Student: The target is the transmembrane anti-sigma factor from Mycobacteriaceae.

Target sequence: MDCIELVELVTAYLDGSLDPQTRARFDLHLLDCDGCENYLQQFRVTIDTVGRITHEQIDPEFRGRLLRAFRNWR

Starting minibinder: SPEAVKLYIEYLELVRKKAEEDGDKSSAKIVKQQKDSLEKLLKNPKPENKAKIEFSEFRFKQLVKYLAKKGKGDLGKIFAEQ

Modelled complex:
């Protein structure tokens, strides 16, 4: 498993959707790659923290830019 | 794209500020390190950094996709409703 594949699978990993063999490959990559372990840690921290941010704390101009980017990515 | 990474940097600053306000200094430090890394990447726009910029955009896209799927907080709900 390489870093690109890990990033492709990160959401399924967090949702518990990976089959046991793929999850084991993911876990082994985390042990061997500090960069991907740091990314997963950053991912978890970021999602948890964002869940506590209210819309009043978000600049409307920034929110609009972020929403436009998200729509372009779908 | 550099624009997507700039947006990621702004997003990470929002998260860092919230973690600081909540007293979660370890989370704020983790997020700041990522933000600083991306800022260095944009300052040095060499051809070898193009792949790193594209990979950083891909990582941000995955993060936003997950946020939208989970609908967490006001921002997550807005993305989920788009």
């Amino acid at each position: 498993m390489d870093c690109i594949e890990l990033v492709e699978l990160v959401t399924a990993y967090l949702d518990g959707s990976l089959d046991p063999q793929t999850r084991a490959r993911f876990d082994l990559h985390l042990l061997d790659c500090d960069g991907c372990e740091n990314y997963l840690q950053q991912f978890r921290v970021t999602i948890d923290t964002v869940g506590r941010i209210t819309h009043e704390q978000i600049d409307p101009e920034f929110r609009g830019r972020l929403l436009r980017a998200f729509r372009n990515w779908r | 794209s550099p624009e997507a990474v700039k947006l990621y940097i702004e997003y990470l600053e929002l998260v860092r500020k919230k973690a600081e306000e909540d007293g979660d200094k370890s989370s704020a430090k983790i997020v700041k390190q990522q933000k600083d890394s991306l800022e260095k990447l944009l300052k040095n726009p060499k051809p070898e950094n193009k792949a790193k910029i594209e990979f950083s955009e891909f990582r941000f896209k995955q993060l936003v996709k997950y946020l939208a799927k989970k609908g967490k907080g006001d921002l997550g709900k807005i993305f989920a409703e788009q």

Tutor: The structures are computer models, so every effect on binding is a prediction rather than a measurement.

Student: What happens with glutamate in place of the binder's Gln34 and threonine in place of its Leu63?

Tutor: Computed binding goes up, and this variant becomes the running best. Glu34, in helix 2, still touches target Gln42 but loses the hydrogen bond. Thr63, in helix 3, keeps target Phe43 while leaving Thr46 and Ile47. These lost contacts do not explain the gain.

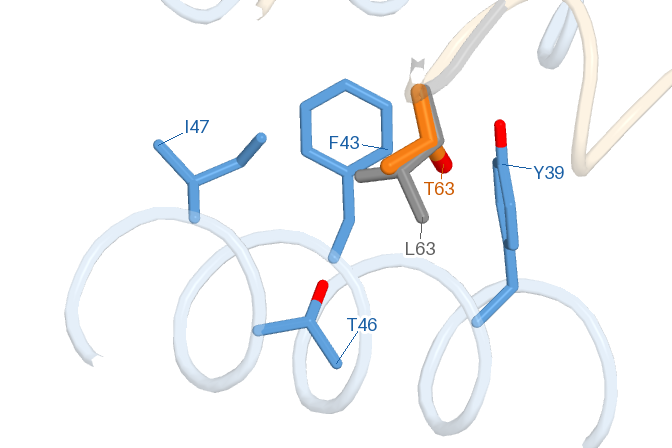
Threonine in place of Leu63 near target Phe43, Thr46 and Ile47, with the old side chain gray, the new one orange and the target's residues blue. Dashes in these pictures mark polar contacts in a single prediction; only those that persist from model to model count as bonds in the text.

Student: Building on that, how about phenylalanine in place of Leu67 and arginine in place of Lys72?

Tutor: Predicted affinity holds steady, so neither is kept. The ring covers target Ile47 and Val50 as leucine did, while Arg72, in a loop, only grazes target Gly51, which lysine lay against.

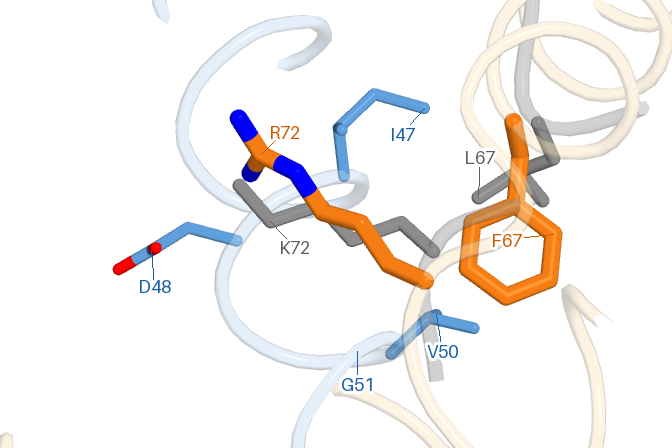
Phenylalanine in place of Leu67 and arginine in place of Lys72, near target Ile47, Val50 and Gly51.

Student: And isoleucine in place of Ala4, with histidine in place of Asp74?

Tutor: The pair is predicted to be harmless, but is not adopted. The larger Ile4 rests against target Trp73. In helix 4, His74 keeps target His55 and trades Thr54 for Ile58, but loses aspartate's backbone hydrogen bond. Gains and losses may cancel.

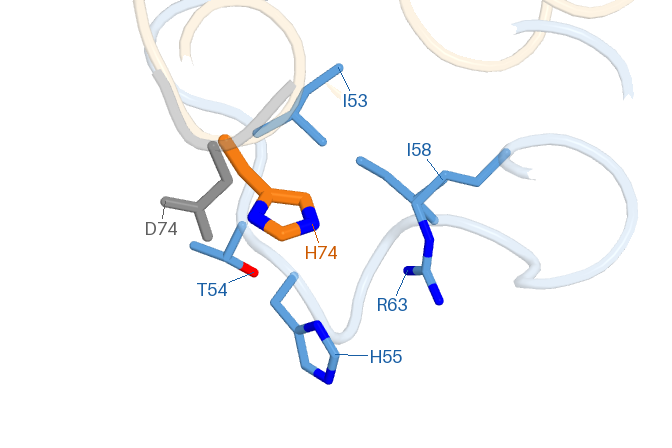
Histidine in place of Asp74, near target Thr54, His55 and Ile58.

Student: What about leucine in place of Gln62 and isoleucine in place of Val64?

Tutor: Computed binding hardly moves, and the running best stands. Leu62 still touches target Val7 but cannot hydrogen-bond to its backbone as glutamine did. Ile64 meets target Phe70 and Trp73, just like valine.

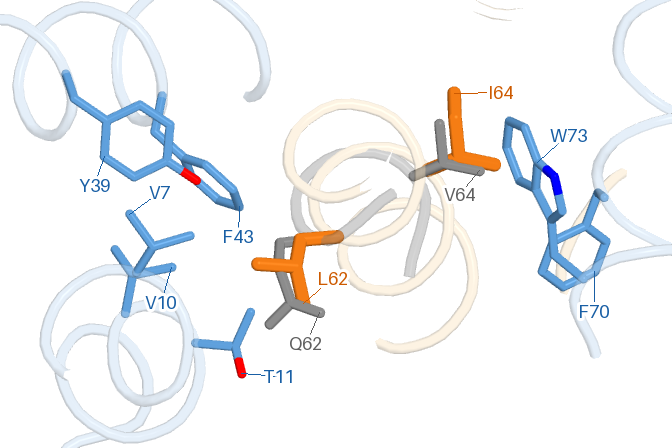
Leucine in place of Gln62 and isoleucine in place of Val64, near target Val7, Phe70 and Trp73.

Student: Serine in place of Ala4, glutamine in place of Leu7 and aspartate in place of Glu34?

Tutor: Predicted affinity falls, so all are dropped. Leu7, in helix 1, nestles against target Phe62, Arg65 and Leu66, a largely greasy patch that polar glutamine scarcely reaches. That is the likeliest cause, since the other two positions keep their contacts.

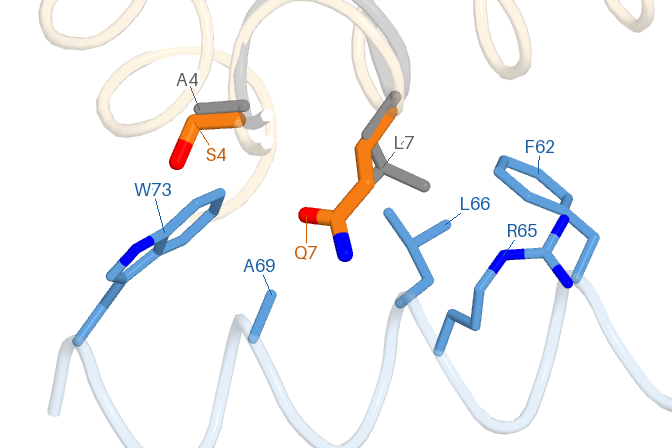
Glutamine in place of Leu7 and serine in place of Ala4, near target Phe62, Arg65, Leu66 and Trp73.

Student: How do tyrosine in place of Phe58 and lysine in place of Arg59 fare?

Tutor: They are predicted to be harmless, and the running best stays. Both preserve the chemistry and the contacts: the ring lies on target Val7 and Glu8, and the long basic side chain on Val7 and Tyr39.

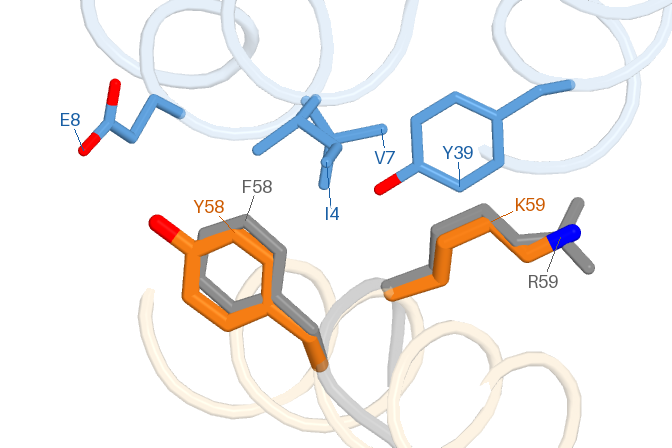
Tyrosine in place of Phe58 and lysine in place of Arg59, near target Val7, Glu8 and Tyr39.

Student: What of phenylalanine in place of Tyr11, lysine in place of Glu21 and glutamate in place of Lys65?

Tutor: Predicted affinity rises, and all three enter the running best. Tyr11 touched target Val50, whereas Phe11 also reaches Thr46 and Leu66, perhaps settling better without a hydroxyl to bury. Lys21 loses a hydrogen bond to target Gln57, and Glu65 merely brushes target Phe70. Binder Glu57 also gains a hydrogen bond to target Trp73, so the credit cannot be assigned.

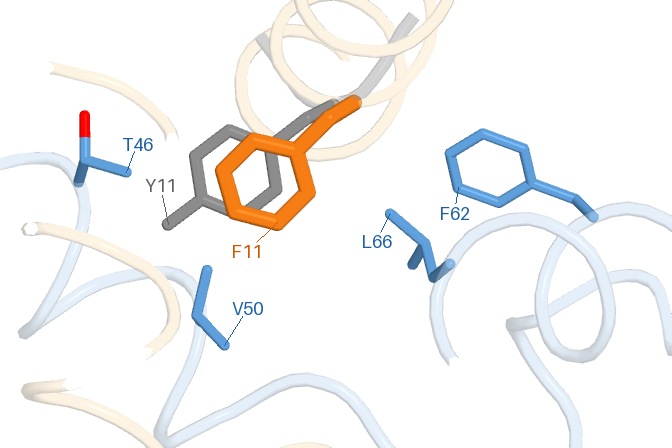
Phenylalanine in place of Tyr11, near target Thr46, Val50 and Leu66.

Student: Then leucine in place of Phe11, lysine in place of Phe58 and glutamine in place of Arg59?

Tutor: Computed binding goes down, so these are discarded. Leu11 leaves target Thr46, Val50 and Leu66 for Phe62, suggesting it cannot fill the ring's space. Lys58 gains a salt bridge to target Glu8, and Gln59 keeps arginine's partners.

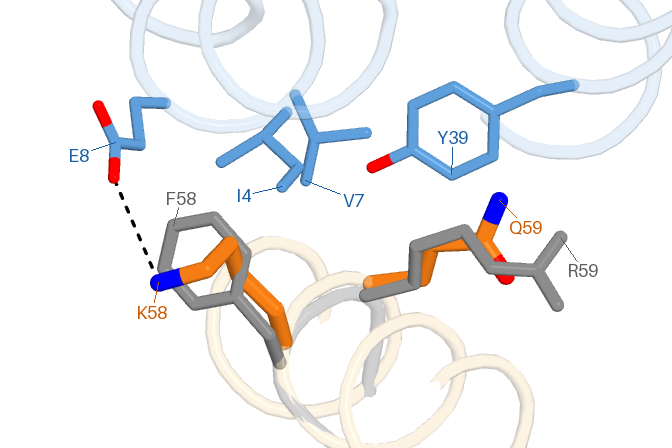
Lysine in place of Phe58 and glutamine in place of Arg59, near target Val7, Glu8 and Tyr39.

Student: Threonine in place of Leu7, asparagine in place of Glu34 and glutamate in place of Leu75?

Tutor: This set is predicted to be very harmful and is rejected. Thr7 retreats from the patch around target Phe62. Glu75, in helix 4, keeps target Ile58 but loses Val50 and Leu66, plausibly because a charge suits that oily surface poorly. Asn34 still touches target Gln42.

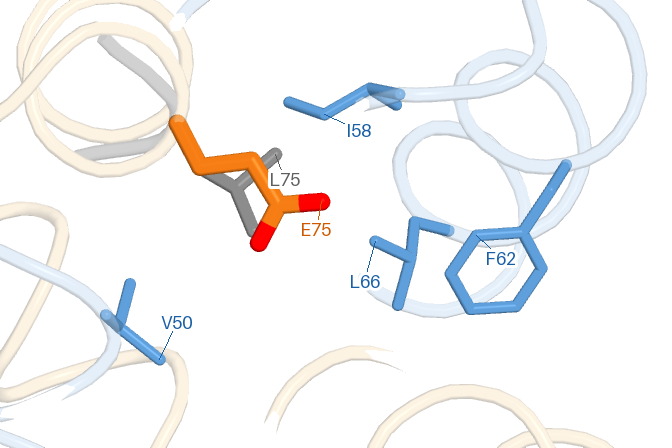
Glutamate in place of Leu75, near target Val50, Ile58 and Leu66.

Student: What about tryptophan in place of Leu7 and asparagine in place of Leu12?

Tutor: Predicted affinity falls steeply, and neither is kept. Trp7 lies against target Arg65 and Ala69, off Phe62 and Leu66, so shape seems to matter as well as greasiness. Leu12 only skimmed the target and Asn12 makes no lasting contact, though asparagine may also weaken the helix.

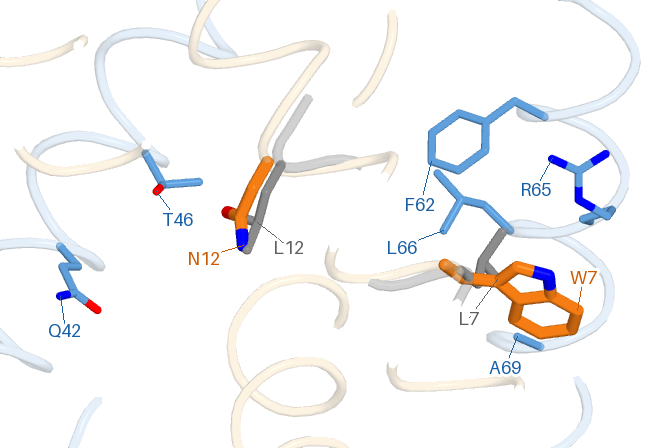
Tryptophan in place of Leu7 and asparagine in place of Leu12, near target Thr46, Phe62, Arg65 and Ala69.

Student: And methionine in place of Leu67, with tryptophan in place of Gln82?

Tutor: Computed binding goes down, leaving the running best as it is. Met67 holds target Val50 but loses Ile47. At the binder's tail, Trp82 still touches target Leu67 and Phe70 but gives up a hydrogen bond to Arg71. Either loss could matter.

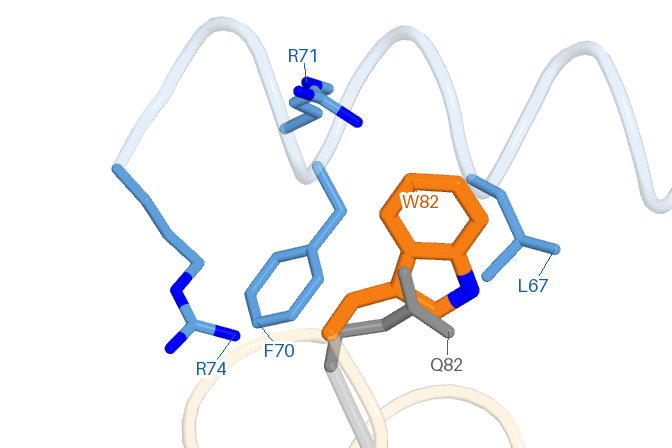
Tryptophan in place of Gln82, near target Leu67, Phe70 and Arg71.

Student: Glutamate in place of Leu7, isoleucine in place of Leu14 and aspartate in place of Phe55?

Tutor: The combination is predicted to be harmful and is set aside. Glu7 forms a salt bridge with target Arg65 but abandons Phe62 and Leu66. Ile14 trades target Ile53 for Ile58, and Asp55 loses the ring's hold on target Cys3, Ile4 and Val7. The new charge pair apparently cannot repay the lost hydrophobic contact.

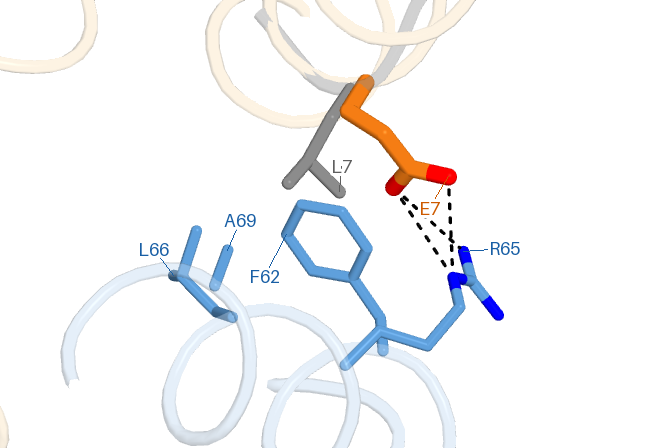
Glutamate in place of Leu7, near target Phe62, Arg65 and Leu66.

Student: How about serine in place of both Glu10 and Gln82?

Tutor: Predicted affinity is essentially unchanged, so the running best remains. Ser10 loses the salt bridge to target Arg65, and Ser82 the hydrogen bonds to target Arg71 and Arg74. These links seem dispensable, perhaps because water competes for them.

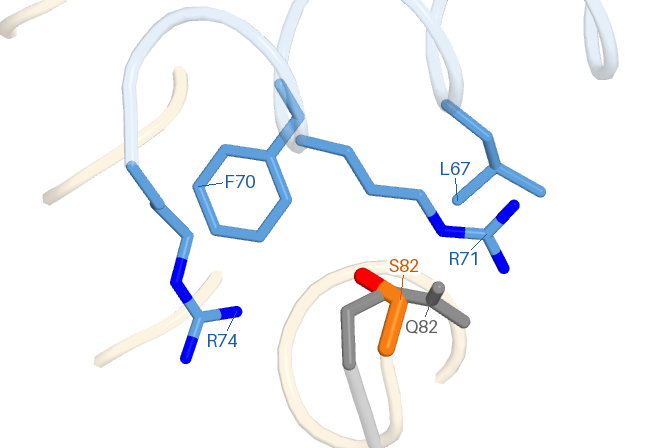
Serine in place of Gln82, near target Phe70, Arg71 and Arg74.

Student: What happens with alanine in place of Gln62 and histidine in place of Lys70?

Tutor: Computed binding goes up, and both join the running best. Ala62 gives up the hydrogen bond to target Val7's backbone and sits lightly among Val7, Val10, Thr11, Tyr39 and Phe43. His70 replaces a salt bridge to target Asp15 with a hydrogen bond. A smaller residue at 62 may let the helix settle, but the contacts do not show which mutation helps.

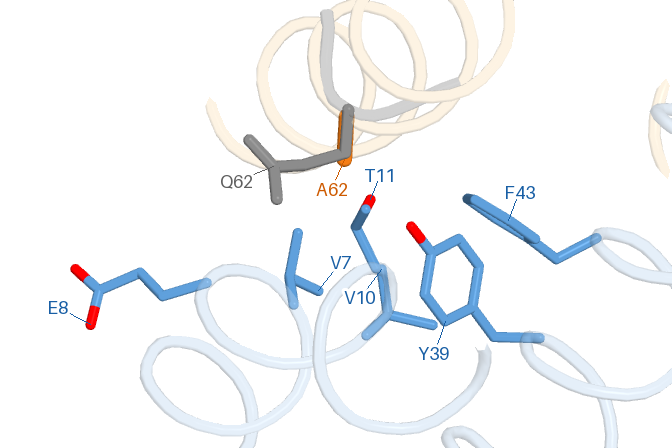
Alanine in place of Gln62, near target Val7, Val10, Thr11, Tyr39 and Phe43.

Student: Leucine in place of Val15 and methionine in place of Leu67?

Tutor: Predicted affinity falls, so both are dropped. Leu15, in helix 1, adds target Val50 to valine's Thr46 and Thr49, but Met67 again loses target Ile47. Leucine and phenylalanine at 67 both reach Ile47, which casts suspicion on methionine, although it never appears alone.

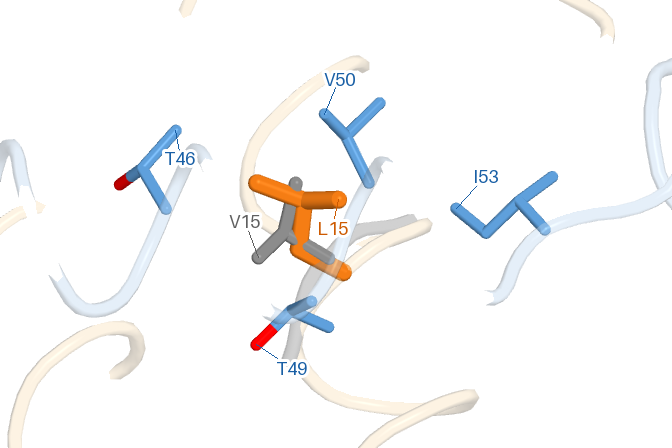
Leucine in place of Val15, near target Thr46, Thr49 and Val50.

Student: And phenylalanine in place of Tyr8, with lysine in place of Phe58?

Tutor: Computed binding stays level, and neither is adopted. Position 8 hardly meets the target either way. Lys58 keeps target Ile4 but leaves Val7 and Glu8. This tolerance suggests that the earlier loss involving Lys58 came from Leu11 or Gln59.

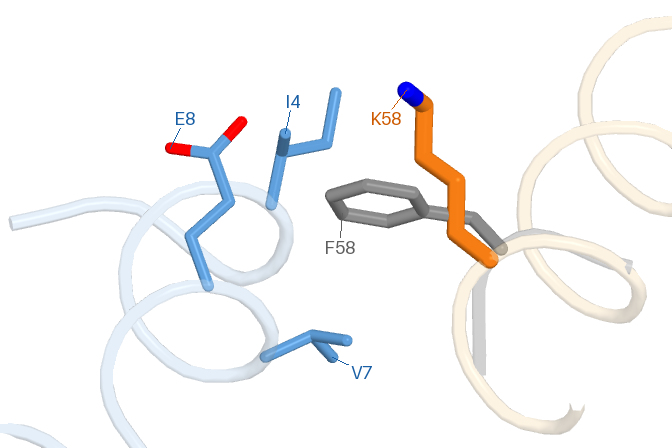
Lysine in place of Phe58, near target Ile4, Val7 and Glu8.

Student: What of arginine in place of Tyr66 and methionine in place of His70?

Tutor: They are predicted to be very harmful and are discarded. Arg66 keeps tyrosine's contacts with target Thr11, Leu14, Phe43 and Ile47, even adding a backbone hydrogen bond to Thr11 and a salt bridge to Asp15. Met70 trades its bond to target Asp15 for contact with Ile47. The contacts give no clear explanation, though burying a charge among hydrophobic residues may be costly.

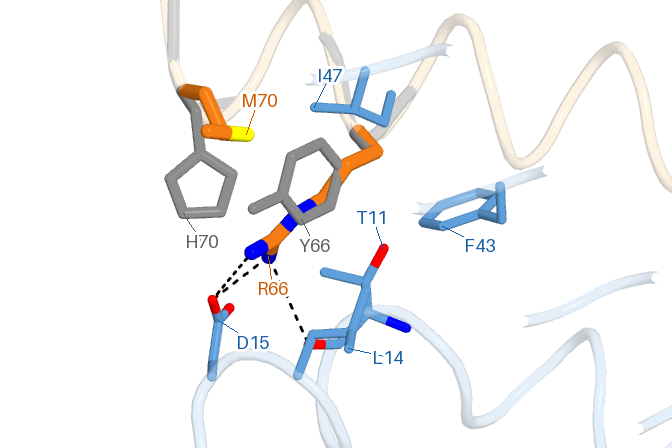
Arginine in place of Tyr66 and methionine in place of His70, near target Thr11, Leu14, Asp15, Phe43 and Ile47.

Student: Tyrosine in place of Phe11 and lysine in place of His70?

Tutor: Computed binding goes down sharply, so the running best stands. Tyr11 touches target Thr46 and Val50 as phenylalanine does, and Lys70 restores the salt bridge to target Asp15, so the contacts explain little. Both are returns to starting residues, which suggests that Phe11, His70 or both contributed to the earlier gains.

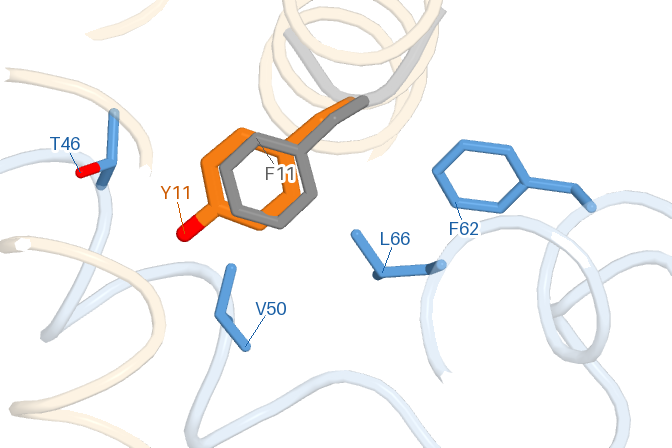
Tyrosine in place of Phe11, near target Thr46 and Val50.

Student: How about leucine in place of Ile30 and histidine in place of Arg59?

Tutor: Predicted affinity falls a long way, and neither is kept. Leu30, in helix 2, retains target Gln41 but loses Gln42. His59 retains target Tyr39 but loses Val7, which arginine, lysine and glutamine all reach. Either mutation could be responsible.

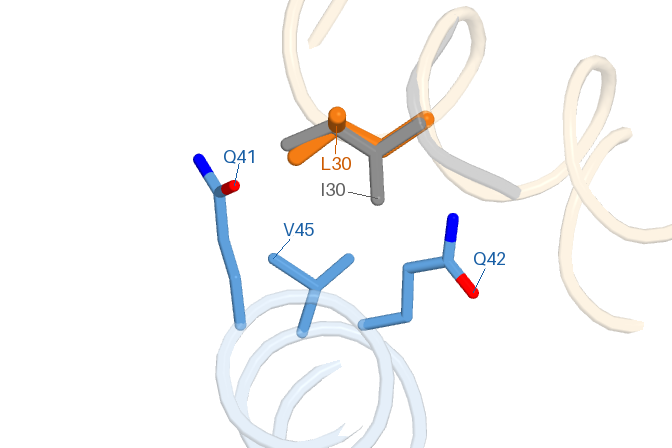
Leucine in place of Ile30, near target Gln41 and Gln42.

Student: Which design is best overall?

Tutor: The one carrying Phe11, Lys21, Glu34, Ala62, Thr63, Glu65 and His70. Its predicted affinity is far above that of the start, with a confidently modeled interface.

Final sequence: SPEAVKLYIEFLELVRKKAEKDGDKSSAKIVKQEKDSLEKLLKNPKPENKAKIEFSEFRFKATVEYLAKHGKGDLGKIFAEQ

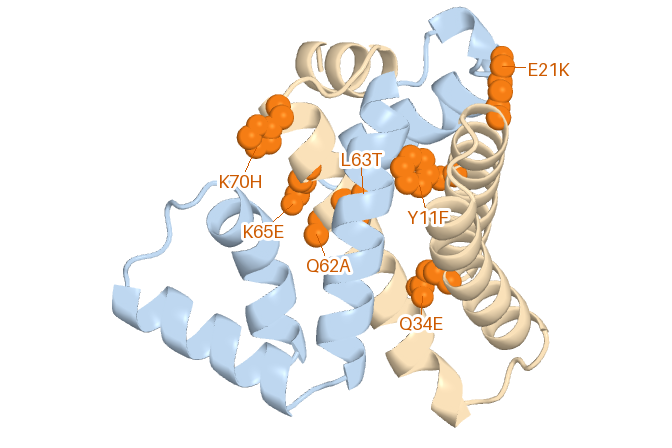
The whole final complex, with the target pale blue, the binder pale orange and the side chains that differ from the start as orange spheres.

Student: What does this target want from a binder?

Tutor: The predictions favor well-fitted hydrophobic side chains, though mutations always came in groups, so individual preferences are inferences. Binder Leu7, Phe11 and Leu75 cover the surface around target Val50, Phe62 and Leu66. Phe55 lies on target Cys3, Ile4 and Val7, Tyr66 on Leu14, Phe43 and Ile47, and leucine or phenylalanine at 67 on Ile47 and Val50.

They also favor small residues at binder positions 62 and 63, histidine at 70 facing target Asp15, isoleucine at 30 and a long basic side chain at 59. Positions 10 and 82 tolerate serine, and 58 tolerates tyrosine or lysine.

The models argue against polar or oversized residues at 7, leucine or tyrosine at 11, methionine at 67, and charges at 55, 66 or 75. Trading a snug hydrophobic side chain for a salt bridge brings no predicted gain in any of these variants.